# Antibody Fv designs against a Geobacter lipocalin-like protein

The target is a lipocalin-like domain-containing protein from an unclassified Geobacter.

Target sequence: MKRSLCLITIFMLIAIGCSKPETRLIGKWKSPTVQGFVAEFNKDNTGFTSTVVPGHAGKIAAEMNKLPFKWTISKDGKIKINEDKAEYFGKLAGNTLELEVNGATVVLEKAK

Starting Fv, numbered sequentially along each chain: VH: EVQLLESGGGLVQPGGSLRLSCAASGFTLKDDIMSWVRQAPGKGLEWVSAISRDGSSTYYADSVKGRFTISRDNSKNTLYLQMNSLRAEDTAVYYCARLIMIRSIRIDLWGRGTLVTVSS VL: QSVLTQPPSVSAAPGQKVTISCSGSSSNIGSNAVSWYQQLPGTAPKLLIYDNNKRASGIPDRFSGSKSGTSATLGITGLQTGDEADYYCGTFDDNLDELVFGGGTKLTVL

All structures and binding outcomes here were computed from modelled interfaces, not measured.

## Contacts with the target's helical residues

The first design carried heavy p.Ile33His/p.Ile51Val/p.Met101Ala. Ile33 had rested against target Met64 and Asn65, Ile51 had grazed Met64, and Met101 had packed against Ala61 and Met64, with a backbone hydrogen bond to Asn65. Predicted binding was far weaker than for the starting Fv, which remained the current lead. No reliable pose emerged. Loss of hydrophobic cover around target Met64 is a plausible cause, though no single substitution can be blamed.

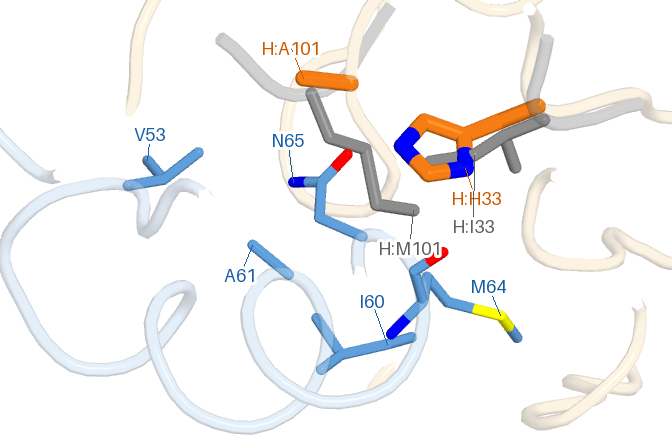
Heavy p.Met101Ala/p.Ile33His laid onto the earlier pose near target Ala61, Met64 and Asn65, with old side chains gray, new ones orange and target residues blue. Throughout, dashed lines are the polar contacts of just the one model drawn; the description keeps to bonds found in a majority of the models.

Light p.Asp94Thr changed a CDR-L3 residue that lay against target His56. Predicted affinity was about the same, and the substitution was not kept. Thr94 touched both His56 and Ala57, and light Asp97 gained contact with target Ile60. The negative charge at light 94 seemed dispensable in this background.

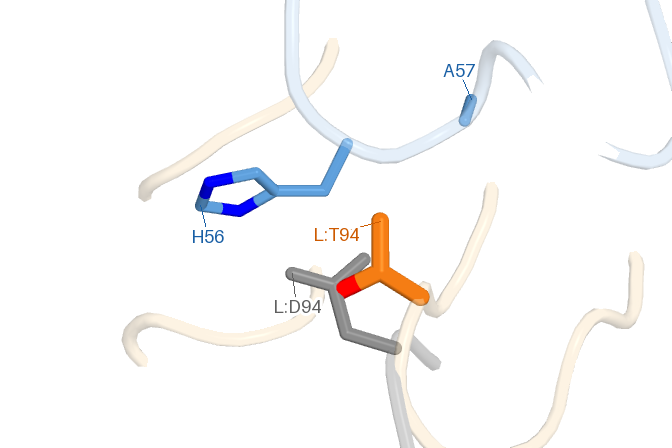
Light p.Asp94Thr beside target His56 and Ala57.

Heavy p.Ser52Ala removed the hydroxyl from a CDR-H2 residue touching target Met64. The design ranked level with the current lead, which stayed in place. Alanine preserved the contact, suggesting that the hydroxyl contributed little.

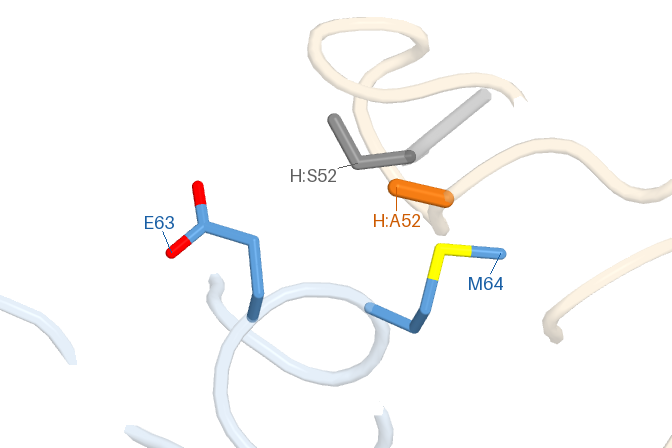
Heavy p.Ser52Ala beside target Glu63 and Met64.

## CDR-H2 and the CDR3 loops

In heavy p.Ser57Asp/p.Ile102Val/p.Ile105Val, Ser57 had been hydrogen-bonded to target Glu63, Ile102 had leaned on Thr51, and Ile105 had brushed Ala57 and Ile60. Computed binding went down, and the design was dropped. Its pose was uncertain. Aspartate may have been repelled by target Glu63, while the shorter valines offered less surface for packing.

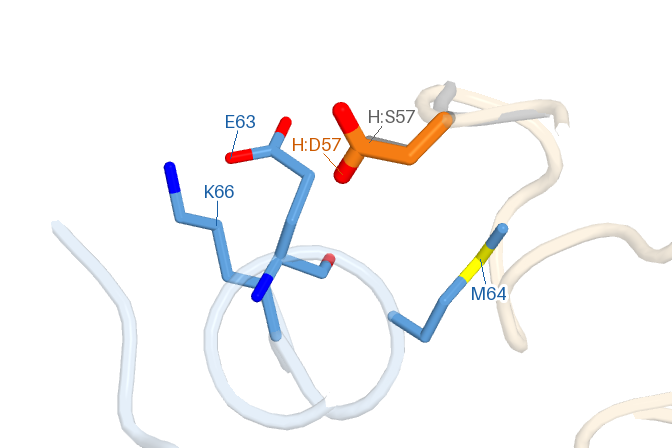
Heavy p.Ser57Asp laid onto the earlier pose near target Glu63, Met64 and Lys66.

Heavy p.Ser57Gly was combined with light p.Phe92Ile/p.Asp94Tyr. These positions had contacted target Glu63, the Ala57–Ile60 patch and His56, respectively. Predicted binding was essentially unchanged, and nothing was carried forward. The Fv adopted a different pose, with Gly57 only grazing Glu63, Ile92 against Ile60 and Met64, and Tyr94 against Ala61. New nonpolar contacts may have offset the lost hydrogen bond.

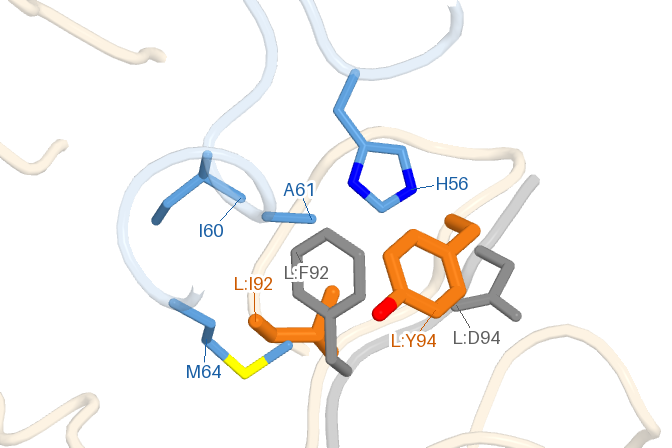
Light p.Phe92Ile/p.Asp94Tyr near target His56, Ile60, Ala61 and Met64, with the old binder laid onto the new pose.

Heavy p.Asp54Met/p.Ile105Lys and light p.Asn32Ile altered marginal contacts: Asp54 with target Pro68, Ile105 with Ala57 and Ile60, and Asn32 with Ala57. This design was inferior by the score and was set aside. It could not be placed with confidence. A charged lysine may have suited the nonpolar patch poorly, but its effect was not isolated.

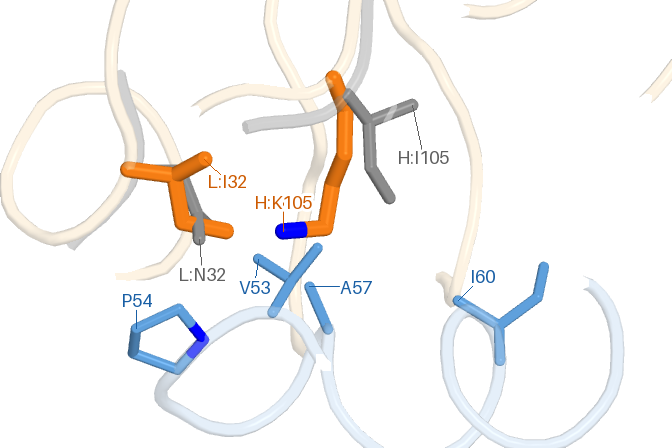
Heavy p.Ile105Lys and light p.Asn32Ile laid onto the earlier pose near target Val53, Pro54, Ala57 and Ile60.

Heavy p.Ser52Tyr/p.Ile102Lys and light p.Asp94His replaced residues touching target Met64, Thr51 and His56, respectively. The design ranked about even with the starting Fv, which was retained. In an altered pose, Tyr52 met Glu63, Lys102 touched Pro68 and formed a salt bridge with Asp84, and His94 hydrogen-bonded to His56. The new polar bonds apparently only made up for the packing they replaced.

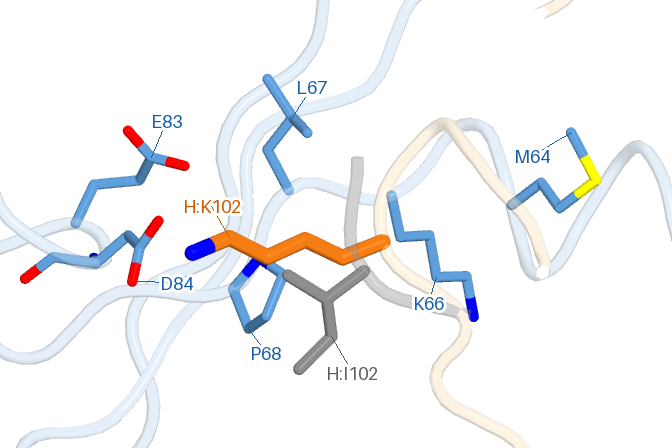
Heavy p.Ile102Lys near target Pro68, Glu83 and Asp84, with the old binder laid onto the new pose.

## Around target Met64 and His56

Heavy p.Ala50Met lengthened a CDR-H2 side chain that had scarcely reached target Met64. Predicted affinity was far higher, and this design became the current lead. Met50 packed against Met64, as heavy Tyr59 now did too. Heavy Arg53 gained a main-chain hydrogen bond with Met64, and heavy Lys30 a salt bridge with target Glu83. The flexible, nonpolar methionine probably filled a gap and helped the neighbouring loops settle.

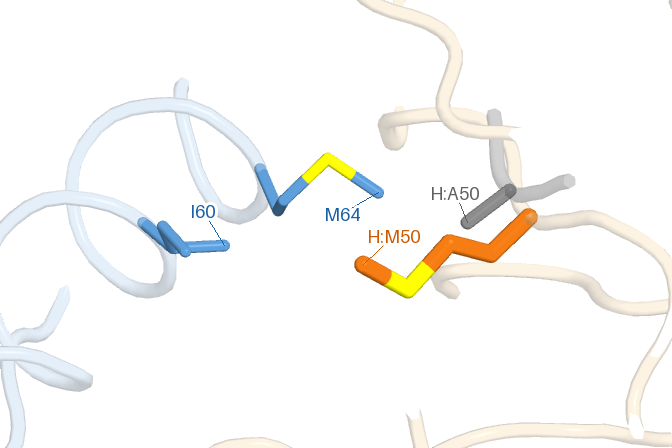
Heavy p.Ala50Met beside target Ile60 and Met64.

Next came heavy p.Ser52Ile/p.Ser104Thr with light p.Phe92Val. Ser52 had touched target Met64, Ser104 had skimmed Val53, and Phe92 had covered Ala57 and Ile60. The design ranked far worse than the Met50 lead and was discarded. The pose changed: Ile52 lay against Glu63, Thr104 grazed Met64, and Val92 contacted Ile60 and Met64. Tyrosine at heavy 52 and isoleucine at light 92 had also accompanied new poses, though at no net cost. Such a shift may have mattered more once Met50 had improved the original fit.

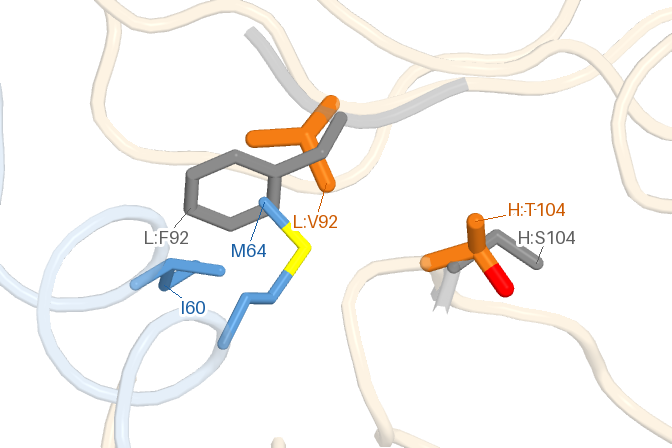
Light p.Phe92Val and heavy p.Ser104Thr near target Ile60 and Met64, with the old binder laid onto the new pose.

Light p.Asp94Gln was tested alone. In the current lead, Asp94 both packed against target His56 and made a backbone hydrogen bond to it. Computed binding went down sharply, so aspartate stayed. Gln94 still touched His56 but lacked the bond, perhaps because the loop had shifted. The starting Fv had not shown that bond, which may explain its tolerance of threonine, tyrosine and histidine here.

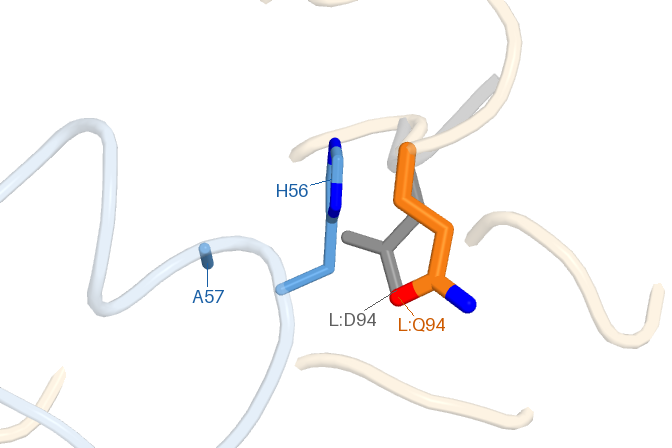
Light p.Asp94Gln beside target His56 and Ala57.

Heavy p.Asp32Tyr/p.Ile33Leu/p.Ser52Gly spanned CDR-H1 and CDR-H2. Asp32 had made no consistent contact, Ile33 had touched target Met64 and Asn65, and Ser52 had touched Met64. Predicted binding was stronger, and the design took over as the current lead. Tyr32 had no stable partner either, Leu33 kept both contacts, and Gly52 only brushed Met64. Heavy Ser57 gained contact with Met64 as heavy Met101 lost it. Repacking around that methionine may have helped, but the credit could not be divided among the substitutions.

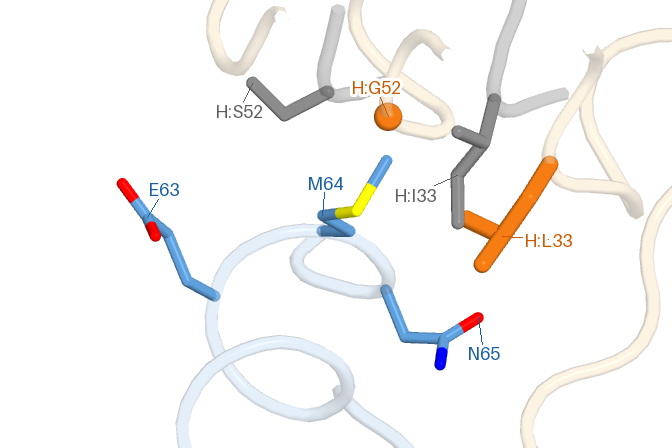
Heavy p.Ile33Leu/p.Ser52Gly beside target Glu63, Met64 and Asn65.

## Heavy 103 and the rim of the interface

Heavy p.Arg103Tyr was joined by light p.Phe92Glu/p.Asp94Glu. Arg103 had rested on target Gln35, Phe92 had covered Ala57 and Ile60, and Asp94 had bonded to His56. Predicted affinity was far lower, and the current lead stood. Tyr103 just reached Gln35 and Val53, Glu92 hardly touched its patch, and Glu94 lost steady contact. Heavy Ser57 and Tyr59 also lost interactions with target Glu63. Placing a charge against nonpolar residues and losing the His56 bond probably both hurt.

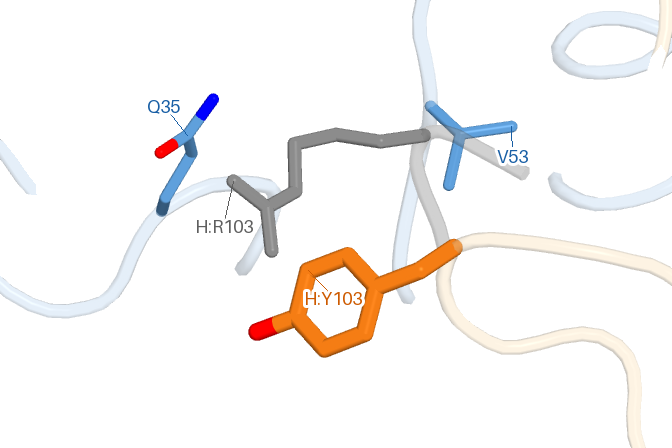
Heavy p.Arg103Tyr near target Gln35 and Val53.

Another design paired heavy p.Ser57Lys/p.Arg103Pro with light p.Glu98Ser. Ser57 had lain against target Glu63 and Met64 and Arg103 against Gln35, while Glu98 had no lasting contact. Computed binding held about steady, and the substitutions were not adopted. Lys57 kept both contacts but formed no salt bridge, and neither Pro103 nor Ser98 engaged the target consistently. The Gln35 contact appeared expendable.

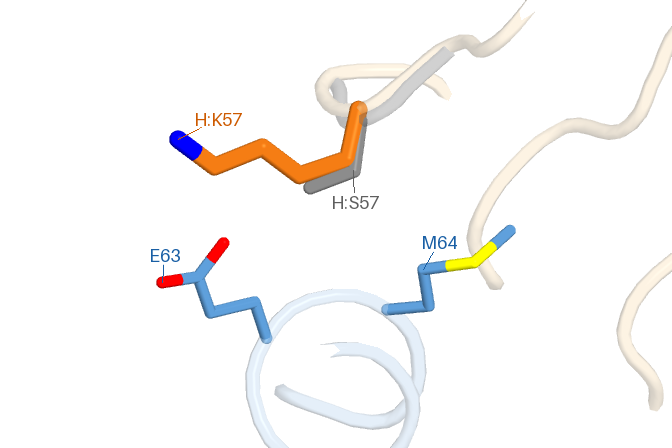
Heavy p.Ser57Lys beside target Glu63 and Met64.

Heavy p.Asp54Ser/p.Arg103Pro/p.Arg106Tyr changed Asp54, which had packed against target Pro68, Arg103, which had touched Gln35, and Arg106, which had no regular partner. The design was superior by the score and became the current lead. Ser54 lightly touched target Lys66, Leu67 and Pro68, while Pro103 and Tyr106 made no steady contact. The contacts did not explain the gain, and proline had already appeared in a design that made no difference.

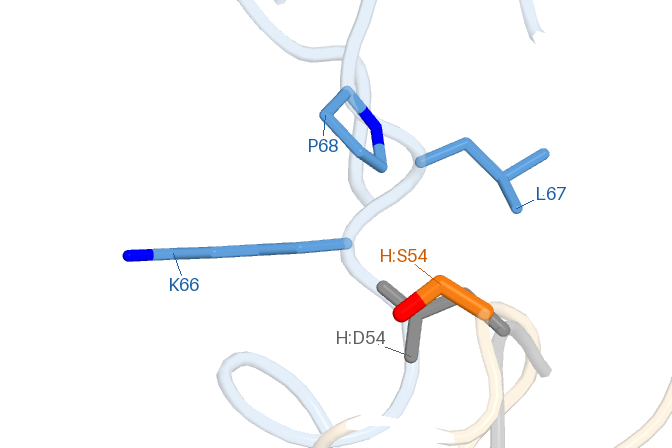
Heavy p.Asp54Ser beside target Lys66, Leu67 and Pro68.

## The whole interface

That last design was the best overall, with a confidently modelled interface and far stronger predicted binding than the starting Fv. It carried heavy p.Asp32Tyr/p.Ile33Leu/p.Ala50Met/p.Ser52Gly/p.Asp54Ser/p.Arg103Pro/p.Arg106Tyr and an unchanged light chain.

Final sequence: VH: EVQLLESGGGLVQPGGSLRLSCAASGFTLKDYLMSWVRQAPGKGLEWVSMIGRSGSSTYYADSVKGRFTISRDNSKNTLYLQMNSLRAEDTAVYYCARLIMIPSIYIDLWGRGTLVTVSS VL: QSVLTQPPSVSAAPGQKVTISCSGSSSNIGSNAVSWYQQLPGTAPKLLIYDNNKRASGIPDRFSGSKSGTSATLGITGLQTGDEADYYCGTFDDNLDELVFGGGTKLTVL

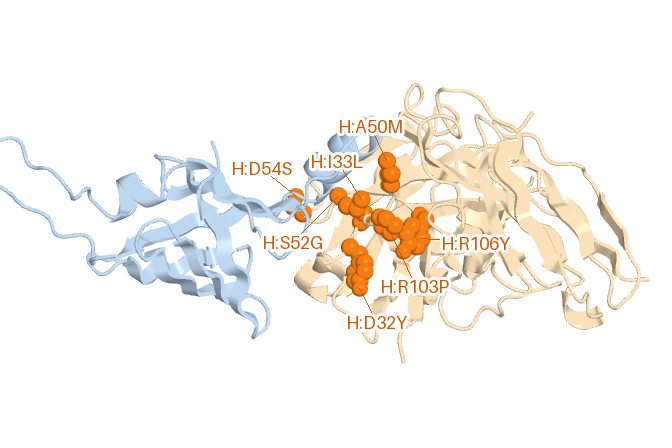
The final complex, with the target pale blue, the binder pale orange and side chains that differ from the start as orange spheres.

The predictions favored close, largely nonpolar packing on the target's helical residues, above all Met64. Methionine at heavy 50 gave the clearest gain, with heavy Leu33, Ser57 and Tyr59 completing the surroundings and a small residue at heavy 52 accompanying this pose. Light Phe92 and heavy Met101, Ile102 and Ile105 supplied hydrophobic cover for target Ala57, Ile60, Ala61, Thr51 and Val53.

The favored polar anchors were heavy Arg53 at target Asn65 and the Met64 backbone, heavy Lys30 at Glu83, and light Asp94 and Asp97 at His56. Heavy 103 needed no target contact.

With Met50 present, the predictions argued against lengthening light Asp94 to glutamine. Evidence from combined substitutions also cautioned against glutamate at light 94, charges at light 92 or heavy 105, an acid at heavy 57, and trimming the hydrophobic side chains of CDR-H3.